# Substitutions in a minibinder against an S24 family peptidase

The target is an S24 family peptidase from Erwiniaceae.

Target sequence: MGFPSPAQDYIEKSISLDELCISKPHATYFMKAGRNAPTVAIVEGALLVVDSSMTPSDGAVVCAIEEGELVLRRYVKRPVHGLAELEPPCRFTAITSEEEKRNEDQTVWGVVNWWLTPASASDLICVRV

Starting binder sequence: SFKEAALREIKEMREKMLSLVTSEEQREQVERAYNQAVEIIKNGDEEAVKHHTRLFKKLLFAMESPKSKDSLKALFDTVDIQPAALLRKNQ

Computed backbone of the complex, before any changes:
């Protein structure tokens, strides 16, 4: 009784997490989730892959600065442009004035394209931050 | 060069950040962020330099908020500001 061998054929088509998750390495940053966000399946300590070069689409998860903290928000274009909390009660902050729109460039840091949750929380404890 | 211009801009922003902090711990945090920015600028291409300079400017903007003074340590502790291209410290 034998197991399938990991043949050399699999080596020819290796999957690289860098290639999968990182389309623009110069604009991609890694951040550690500081809180749980169960509505989008983010666990505290998850590795967030944030692309600062992307223009957020409606419904995207973005990393933004609020009151001196980096937070995760849902970017909303319709029906009213703004940022919503990811978790109930999902408080919404509209971005409607020209001053607020200019400030958006300073407060939205990037789009969270991927988050990686280890099977064991201890692995993230060993990652340098 | 674009690297020289970026280094001057980063240095100016560092001085502004230092004027906003009130403790030695906060000063050390600003210096760590500055040293990381300098390393990225020295080792990066024009795109990396441009994007990281923008990120450093966003950090200064966050620090200039009146509400951020009590949260400054949390801000630095929450963000590992390294572009993916430079994360391999032993390469």
């Amino acid at each position: 009784m034998g197991f399938p061998s990991p043949a050399q054929d699999y080596i020819e088509k290796s999957i690289s997490l860098d290639e999968l998750c990182i389309s623009k390495p110069h604009a991609t940053y890694f951040m550690k989730a500081g809180r749980n966000a169960p509505t989008v399946a983010i666990v505290e300590g998850a590795l967030l892959v944030v692309d600062s070069s992307m223009t957020p689409s409606d419904g995207a998860v973005v990393c933004a600065i609020e009151e001196g903290e980096l937070v995760l928000r849902r970017y909303v274009k319709r029906p009213v442009h703004g940022l919503a909390e990811l978790e109930p009660p999902c408080r919404f902050t509209a971005i409607t004035s020209e001053e607020e729109k200019r400030n958006e460039d300073q407060t939205v840091w990037g789009v969270v394209n991927w988050w990686l949750t280890p099977a064991s929380a201890s692995d993230l404890i060993c990652v340098r931050v | 060069s674009f690297k020289e211009a970026a280094l001057r801009e980063i240095k100016e922003m560092r001085e502004k950040m230092l004027s906003l902090v009130t403790s030695e711990e906060q000063r050390e945090q600003v210096e760590r962020a500055y040293n990381q920015a300098v390393e990225i600028i020295k080792n990066g291409d024009e795109e990396a330099v441009k994007h990281h300079t923008r990120l450093f400017k966003k950090l200064l903007f966050a620090m200039e908020s009146p509400k951020s003074k009590d949260s400054l340590k949390a801000l630095f502790d929450t963000v590992d500001i390294q572009p993916a291209a430079l994360l391999r410290k032993n390469q």

All structures and binding effects described here are computed predictions, not measurements.

## Design 1: H to W at position 51, S to K at 71, T to S at 78

In the starting binder, our first template, H51 rests against target A27 and S53, S71 against target G68, and T78 against target L70. The combined change greatly helps predicted binding, and this design becomes the template.

W51 additionally reaches target H26 and S52, K71 forms a salt bridge with target E69, and S78 only grazes target L70. Binder R54 also pairs with target D105. The larger ring and new charge pairs may all contribute, but their effects cannot be separated.

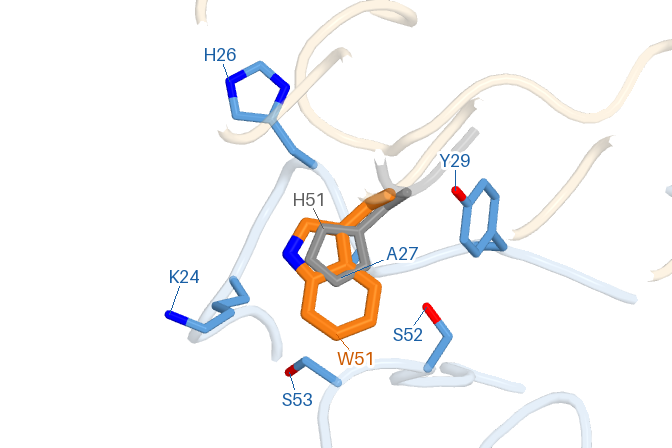
H to W at position 51 (old side chain gray, new orange), with target K24, H26, A27, Y29, S52 and S53 in blue. The close-ups each come from a single predicted structure, whose polar contacts are dashed; the text goes by what most predictions agree on, which may be fewer bonds.

## Design 2: S to A at position 65

Binder S65, in a loop, brushes target E67 and G68. In this binder, alanine does not appreciably alter predicted binding, so the template stays. A65 skims target G68, suggesting that the hydroxyl adds little here.

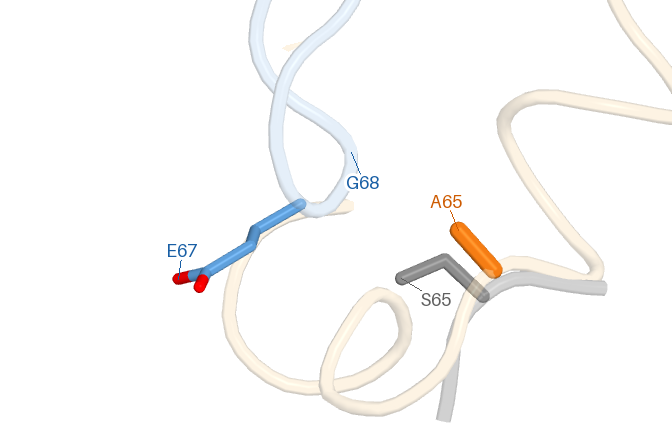
S to A at position 65, beside target E67 and G68.

## Design 3: H to L at position 52, K to Y at 58, A to M at 84

Binder H52 grazes target Y29, while K58 hydrogen-bonds to the target backbone at D105 and V108. Binder A84 nestles among target I22, P25, T28 and F30. Relative to the template, predicted affinity is sharply lowered, and the substitutions are dropped.

No reliable binding pose emerges. Lost lysine bonds or crowding by methionine could be responsible.

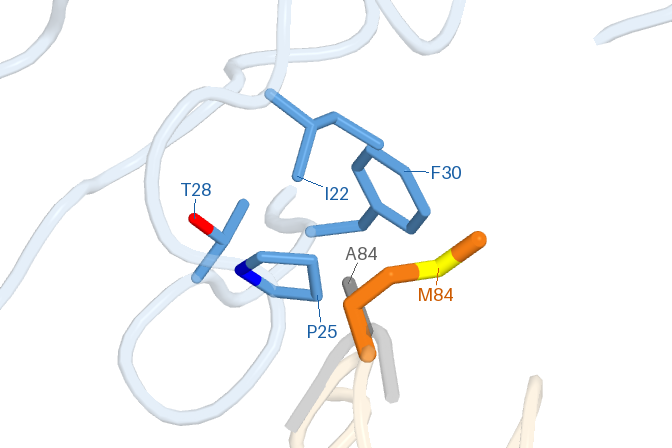
A to M at position 84, among target I22, P25, T28 and F30.

## Design 4: L to I at position 55, L to R at 59, A to W at 62

Along binder helix 3, L55 contacts target Y29 and W109, L59 grazes W109, and A62 meets target I65. With these substitutions, the complex is predicted to form far less readily, so none is kept.

The binder cannot be placed with confidence. Added bulk or charge may disrupt this hydrophobic patch, though no substitution is tested alone.

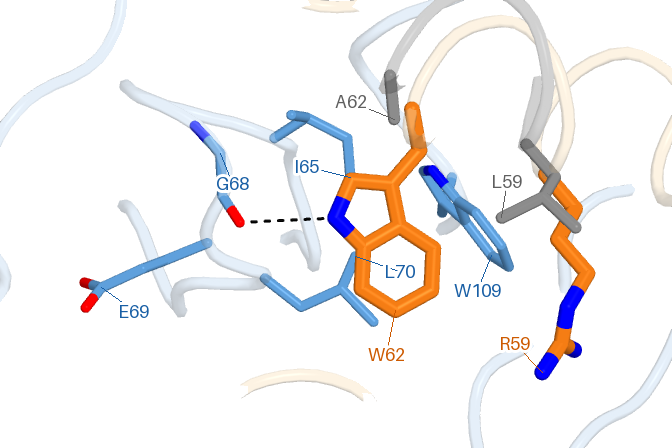
A to W at position 62 and L to R at 59, near target I65, L70 and W109.

## Design 5: L to F at position 55

Binder L55 lies against target Y29 and W109. The change to phenylalanine helps predicted binding and enters the template.

F55 keeps both partners, and its ring probably fits these aromatic neighbors better. Binder H52 now presses against and hydrogen-bonds to target Y29, and binder S78 gains a backbone hydrogen bond with target K32.

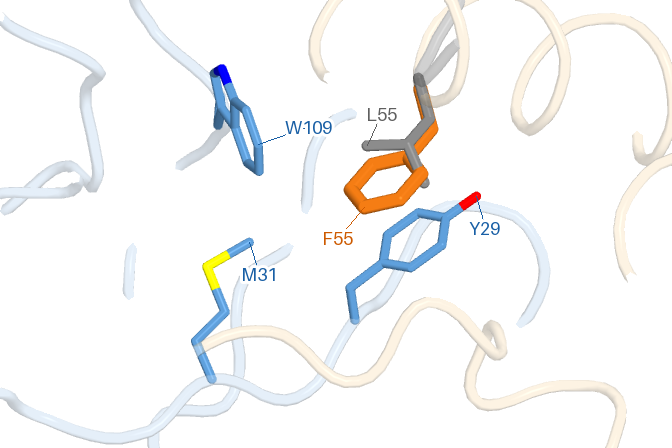
L to F at position 55, with target Y29, M31 and W109.

## Design 6: V to K at position 79, A to L at 84, A to S at 85

Binder V79 touches target M31 and W109, while A84 and A85, in helix 5, both make backbone hydrogen bonds with target P25. In this binder, the trio reduces predicted binding and is discarded.

The pose shifts: K79 has no stable partner, L84 keeps its backbone bonds but stops packing against target P25, and S85 bonds to target H26 instead. A charge on a hydrophobic patch or extra bulk at 84 could explain the loss.

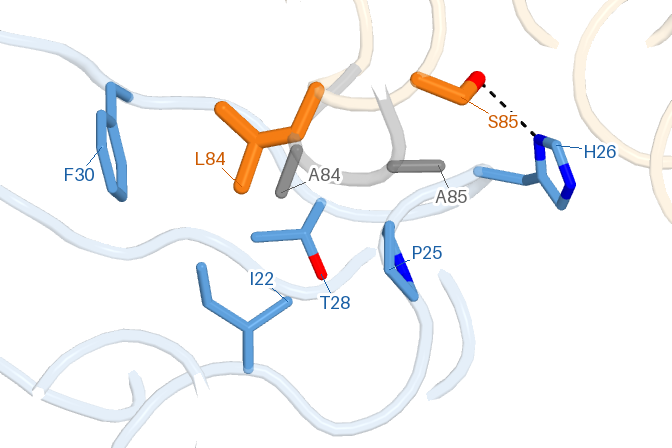
A to L at position 84 and A to S at 85, with target I22, P25, H26, T28 and F30.

## Design 7: H to N at position 52

Binder H52 both leans on and hydrogen-bonds to target Y29. Consider asparagine here: predicted affinity is lowered, and the template stands.

N52 hardly reaches Y29, and binder K58, K71 and S78 each lose a bond to the target backbone. Asparagine is polar but probably too small to replace the ring.

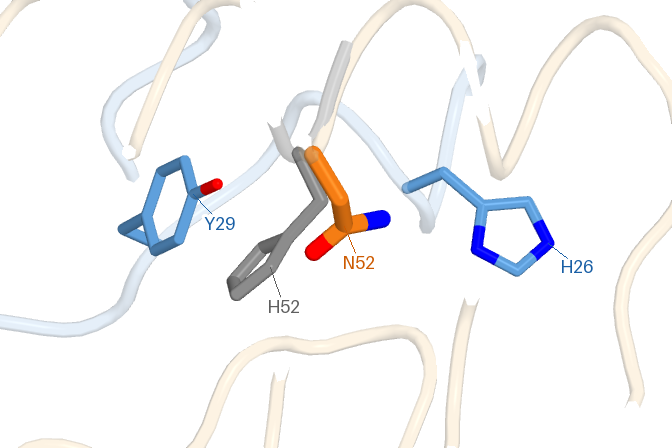
H to N at position 52, near target H26 and Y29.

## Design 8: A to S at position 48, K to Y at 58, P to Y at 83

Binder A48 touches target H26, K58 bonds to the target backbone beside W109, and P83 meets target Y29. Upon substitution, the complex is expected to form much less readily, and the template is unchanged.

No trustworthy pose results. Tyrosine at 58, shared with design 3, is a suspect, but neither design isolates it.

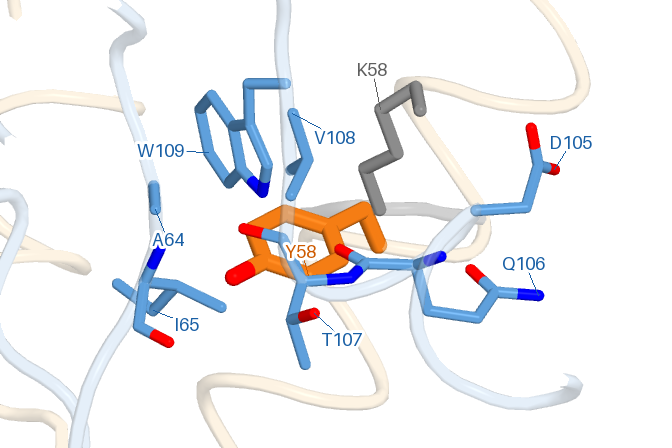
K to Y at position 58, overlaid on the template's pose, near target I65 and D105 through W109.

## Design 9: K to E at position 58

Binder K58 lies along target W109 and bonds to the backbone of target D105 and V108. The change to glutamate severely hurts predicted binding and is rejected.

The pose becomes uncertain. Glutamate cannot donate hydrogen bonds to backbone carbonyls, and target D105 probably repels it.

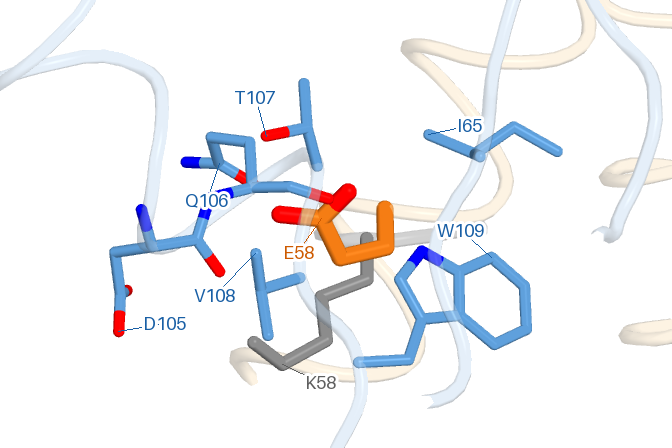
K to E at position 58, overlaid on the template's pose, near target I65 and D105 through W109.

## Design 10: F to Y at position 55

Binder F55 sits against target Y29 and W109. In this binder, tyrosine reduces predicted binding, so phenylalanine stays.

Y55 retains both neighbors, but binder H52 moves from target Y29 to H26. The added hydroxyl seems to disturb an arrangement that the plain ring supports.

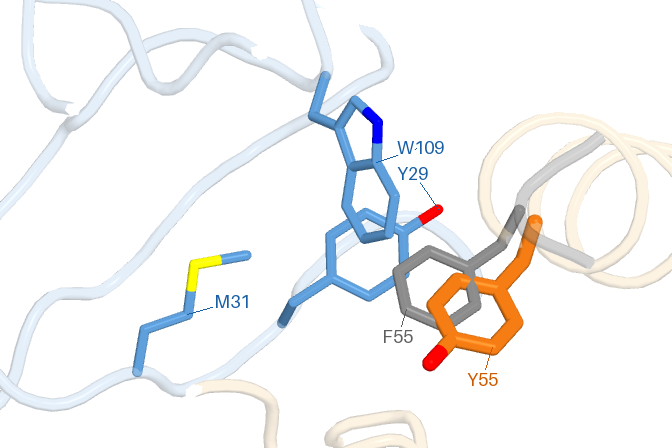
F to Y at position 55, with target Y29, M31 and W109.

## Design 11: H to M at position 52

Consider methionine in place of binder H52, the hydrogen-bond partner of target Y29. Relative to the template, modelled affinity is lowered, and histidine remains.

M52 makes no lasting target contact. A flexible, nonpolar chain apparently cannot stand in for a polar ring.

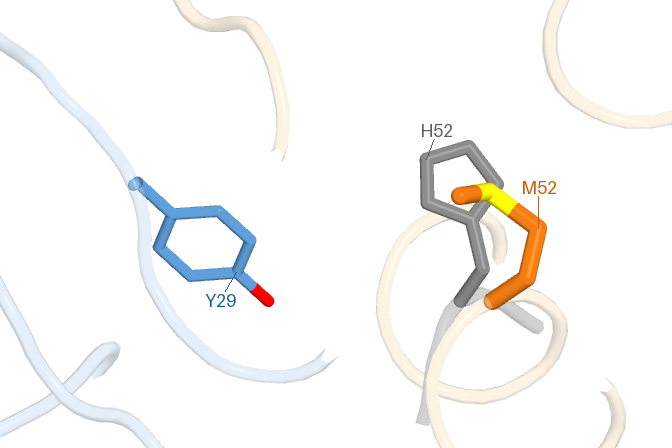
H to M at position 52, beside target Y29.

## Design 12: K to F at position 57

Binder K57, in helix 3, only brushes target Q106. With phenylalanine, the complex is predicted to form less readily, so lysine is retained.

F57 settles against Q106, but binder K58 loses its bond to target V108, and binder V79 leaves target M31. The new contact may cost more elsewhere than it provides.

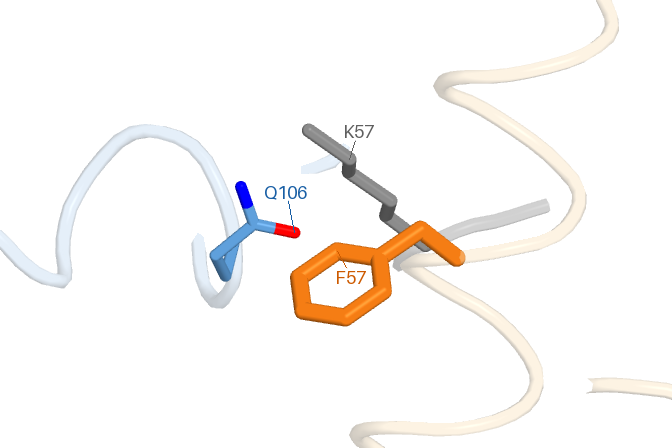
K to F at position 57, beside target Q106.

## Design 13: R to H at position 54

Binder R54, in helix 3, forms a salt bridge with target D105. The change to histidine hurts predicted binding and is not kept.

H54 hydrogen-bonds to D105, but being shorter and mostly uncharged, it probably attracts the carboxylate less.

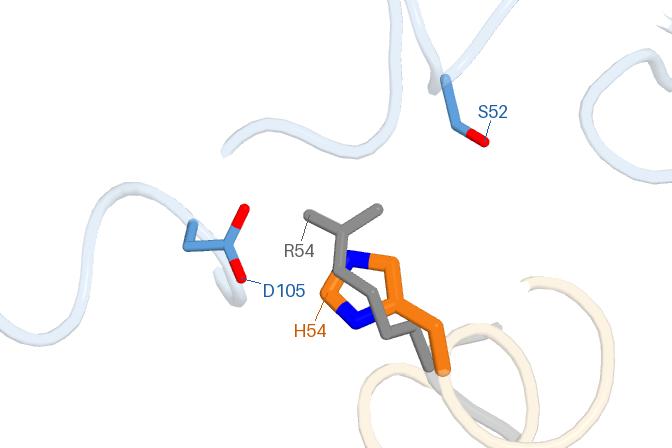
R to H at position 54, with target S52 and D105.

## Design 14: E to L at position 39

Binder E39, in helix 2, has no persistent contact with the target. In this binder, leucine boosts predicted binding and joins the template.

L39 has no such contact either, so the interface does not explain the gain. An effect on the binder's own fold is possible.

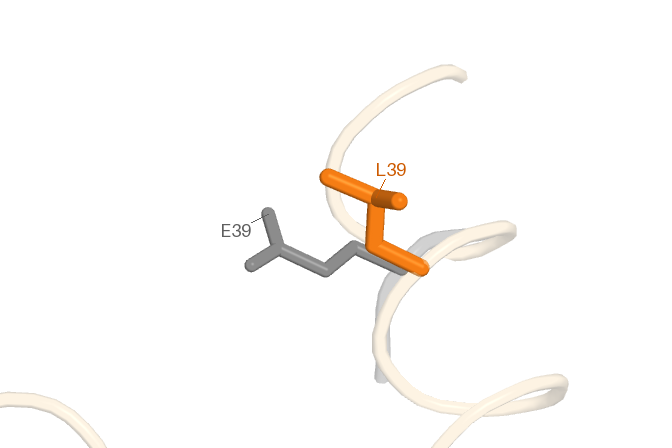
E to L at position 39, with no target residue close enough to draw.

## Design 15: H to Q at position 52

Consider glutamine at binder position 52, where histidine engages target Y29. Predicted affinity falls far below that of the template, which is retained.

Q52 scarcely touches Y29, and binder S78 loses its backbone bond with target K32. Together with asparagine and methionine, this suggests that histidine's ring shape matters alongside its polarity.

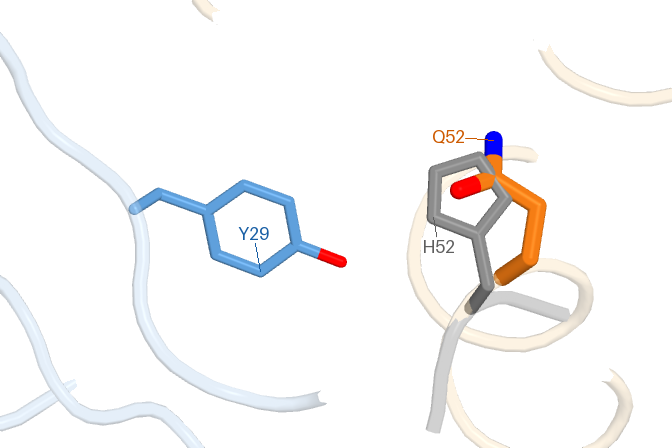
H to Q at position 52, beside target Y29.

## Design 16: K to E at position 11, H to Q at 52, Q to Y at 82

Binder K11, in helix 1, has no regular target partner. Binder H52 bonds to target Y29, which binder Q82 grazes. Upon these substitutions, the complex is predicted to form far less readily, and none carries forward.

E11 remains unengaged, Q52 does bond to target Y29, and Y82 contacts target F30 and R128. However, binder K67 loses its salt bridge with target E67. Glutamine at 52 is already unfavorable alone, but need not be the only cause.

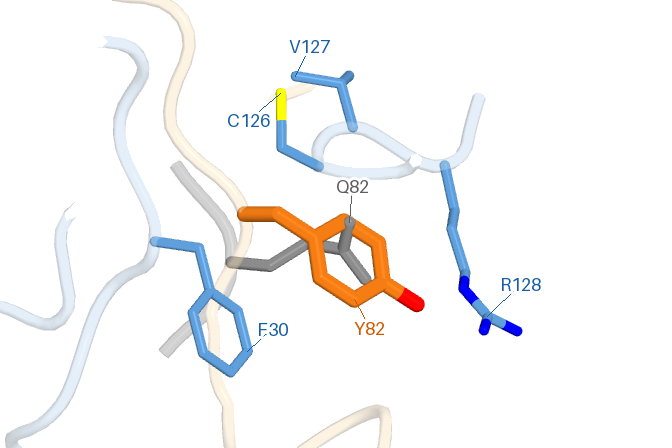
Q to Y at position 82, with the template overlaid on the new pose, near target F30, C126, V127 and R128.

## Design 17: E to A at position 47

Binder E47, in helix 3, forms a salt bridge with target K24. The change to alanine badly hurts predicted binding and is dropped.

No dependable pose remains, suggesting that the charge pair helps anchor this end of the helix.

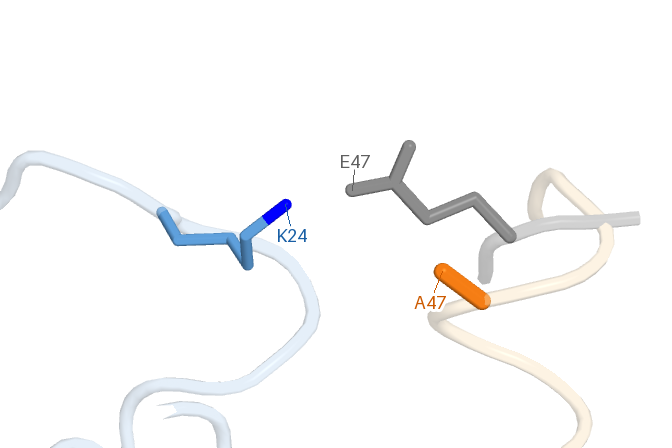
E to A at position 47, overlaid on the template's pose, beside target K24.

## Design 18: E to Q at position 47

Glutamine is close in size to binder E47, the partner of target K24. In this binder, it greatly reduces predicted binding, so glutamate stays.

The pose is again unresolved. Since glutamine keeps the length and can hydrogen-bond, the negative charge is probably what counts.

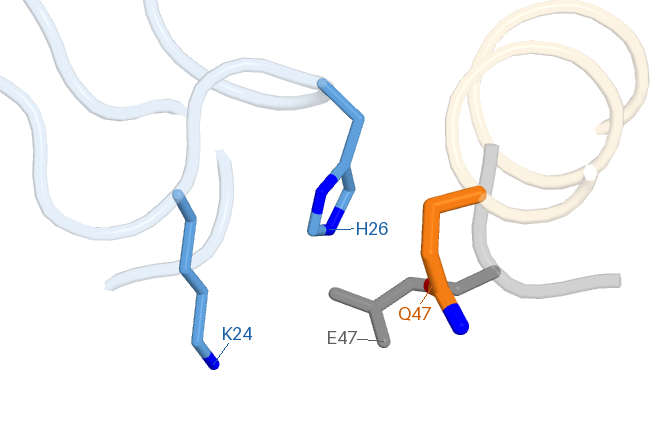
E to Q at position 47, near target K24 and H26.

## Design 19: Q to Y at position 82

Consider tyrosine alone at binder loop position 82, where glutamine lightly touches target Y29. Relative to the template, predicted affinity is much lower, and the substitution is rejected.

Y82 lies against target F30 and makes a backbone hydrogen bond with it, but binder S65 and K71 lose their bonds to the backbone of target G68 and E67, respectively. As in design 16, engaging F30 may pull the binder away from that target loop.

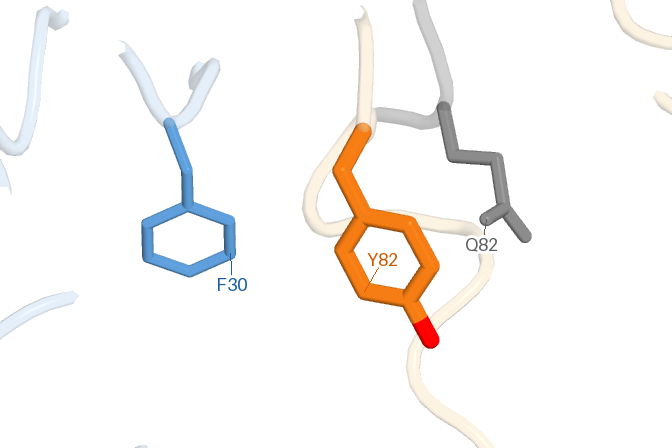
Q to Y at position 82, beside target F30.

## The final design

Design 14 is the best overall, with a confidently modelled interface and far better predicted binding than the start. It carries E to L at position 39, H to W at 51, L to F at 55, S to K at 71 and T to S at 78.

Final sequence: SFKEAALREIKEMREKMLSLVTSEEQREQVERAYNQAVLIIKNGDEEAVKWHTRFFKKLLFAMESPKSKDKLKALFDSVDIQPAALLRKNQ

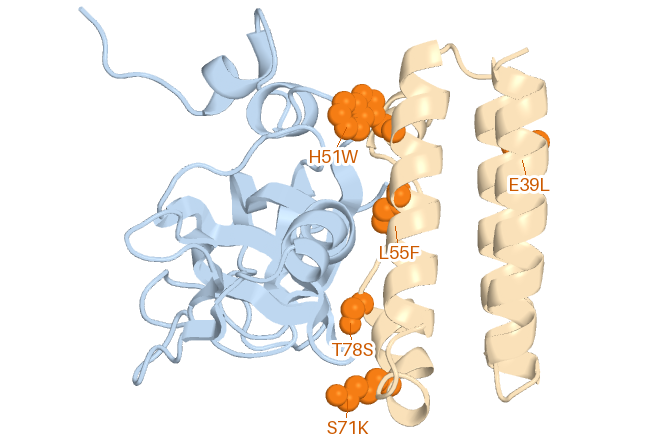
The final complex, with the target pale blue, the binder pale orange and the substituted side chains as orange spheres.

## What this target wants from a binder

The predictions favor a binder whose helix 3 combines rings with well-placed charges: histidine at 52 for target Y29, phenylalanine at 55 for target Y29 and W109, glutamate at 47 for target K24, arginine at 54 for target D105, and lysine at 58 for the target backbone at D105 and V108.

Binder W51, K71 and S78 are favored as a group. Combined substitutions also hint that positions 62 and 84 should stay small and 79 hydrophobic. Away from the interface, leucine at 39 is favored for reasons that remain unclear.

The predictions disfavor neutralizing 47 or 54, reversing the charge at 58, replacing histidine at 52 and adding a hydroxyl at 55. They also disfavor phenylalanine at 57 and tyrosine at 82, where a new local contact comes with losses elsewhere.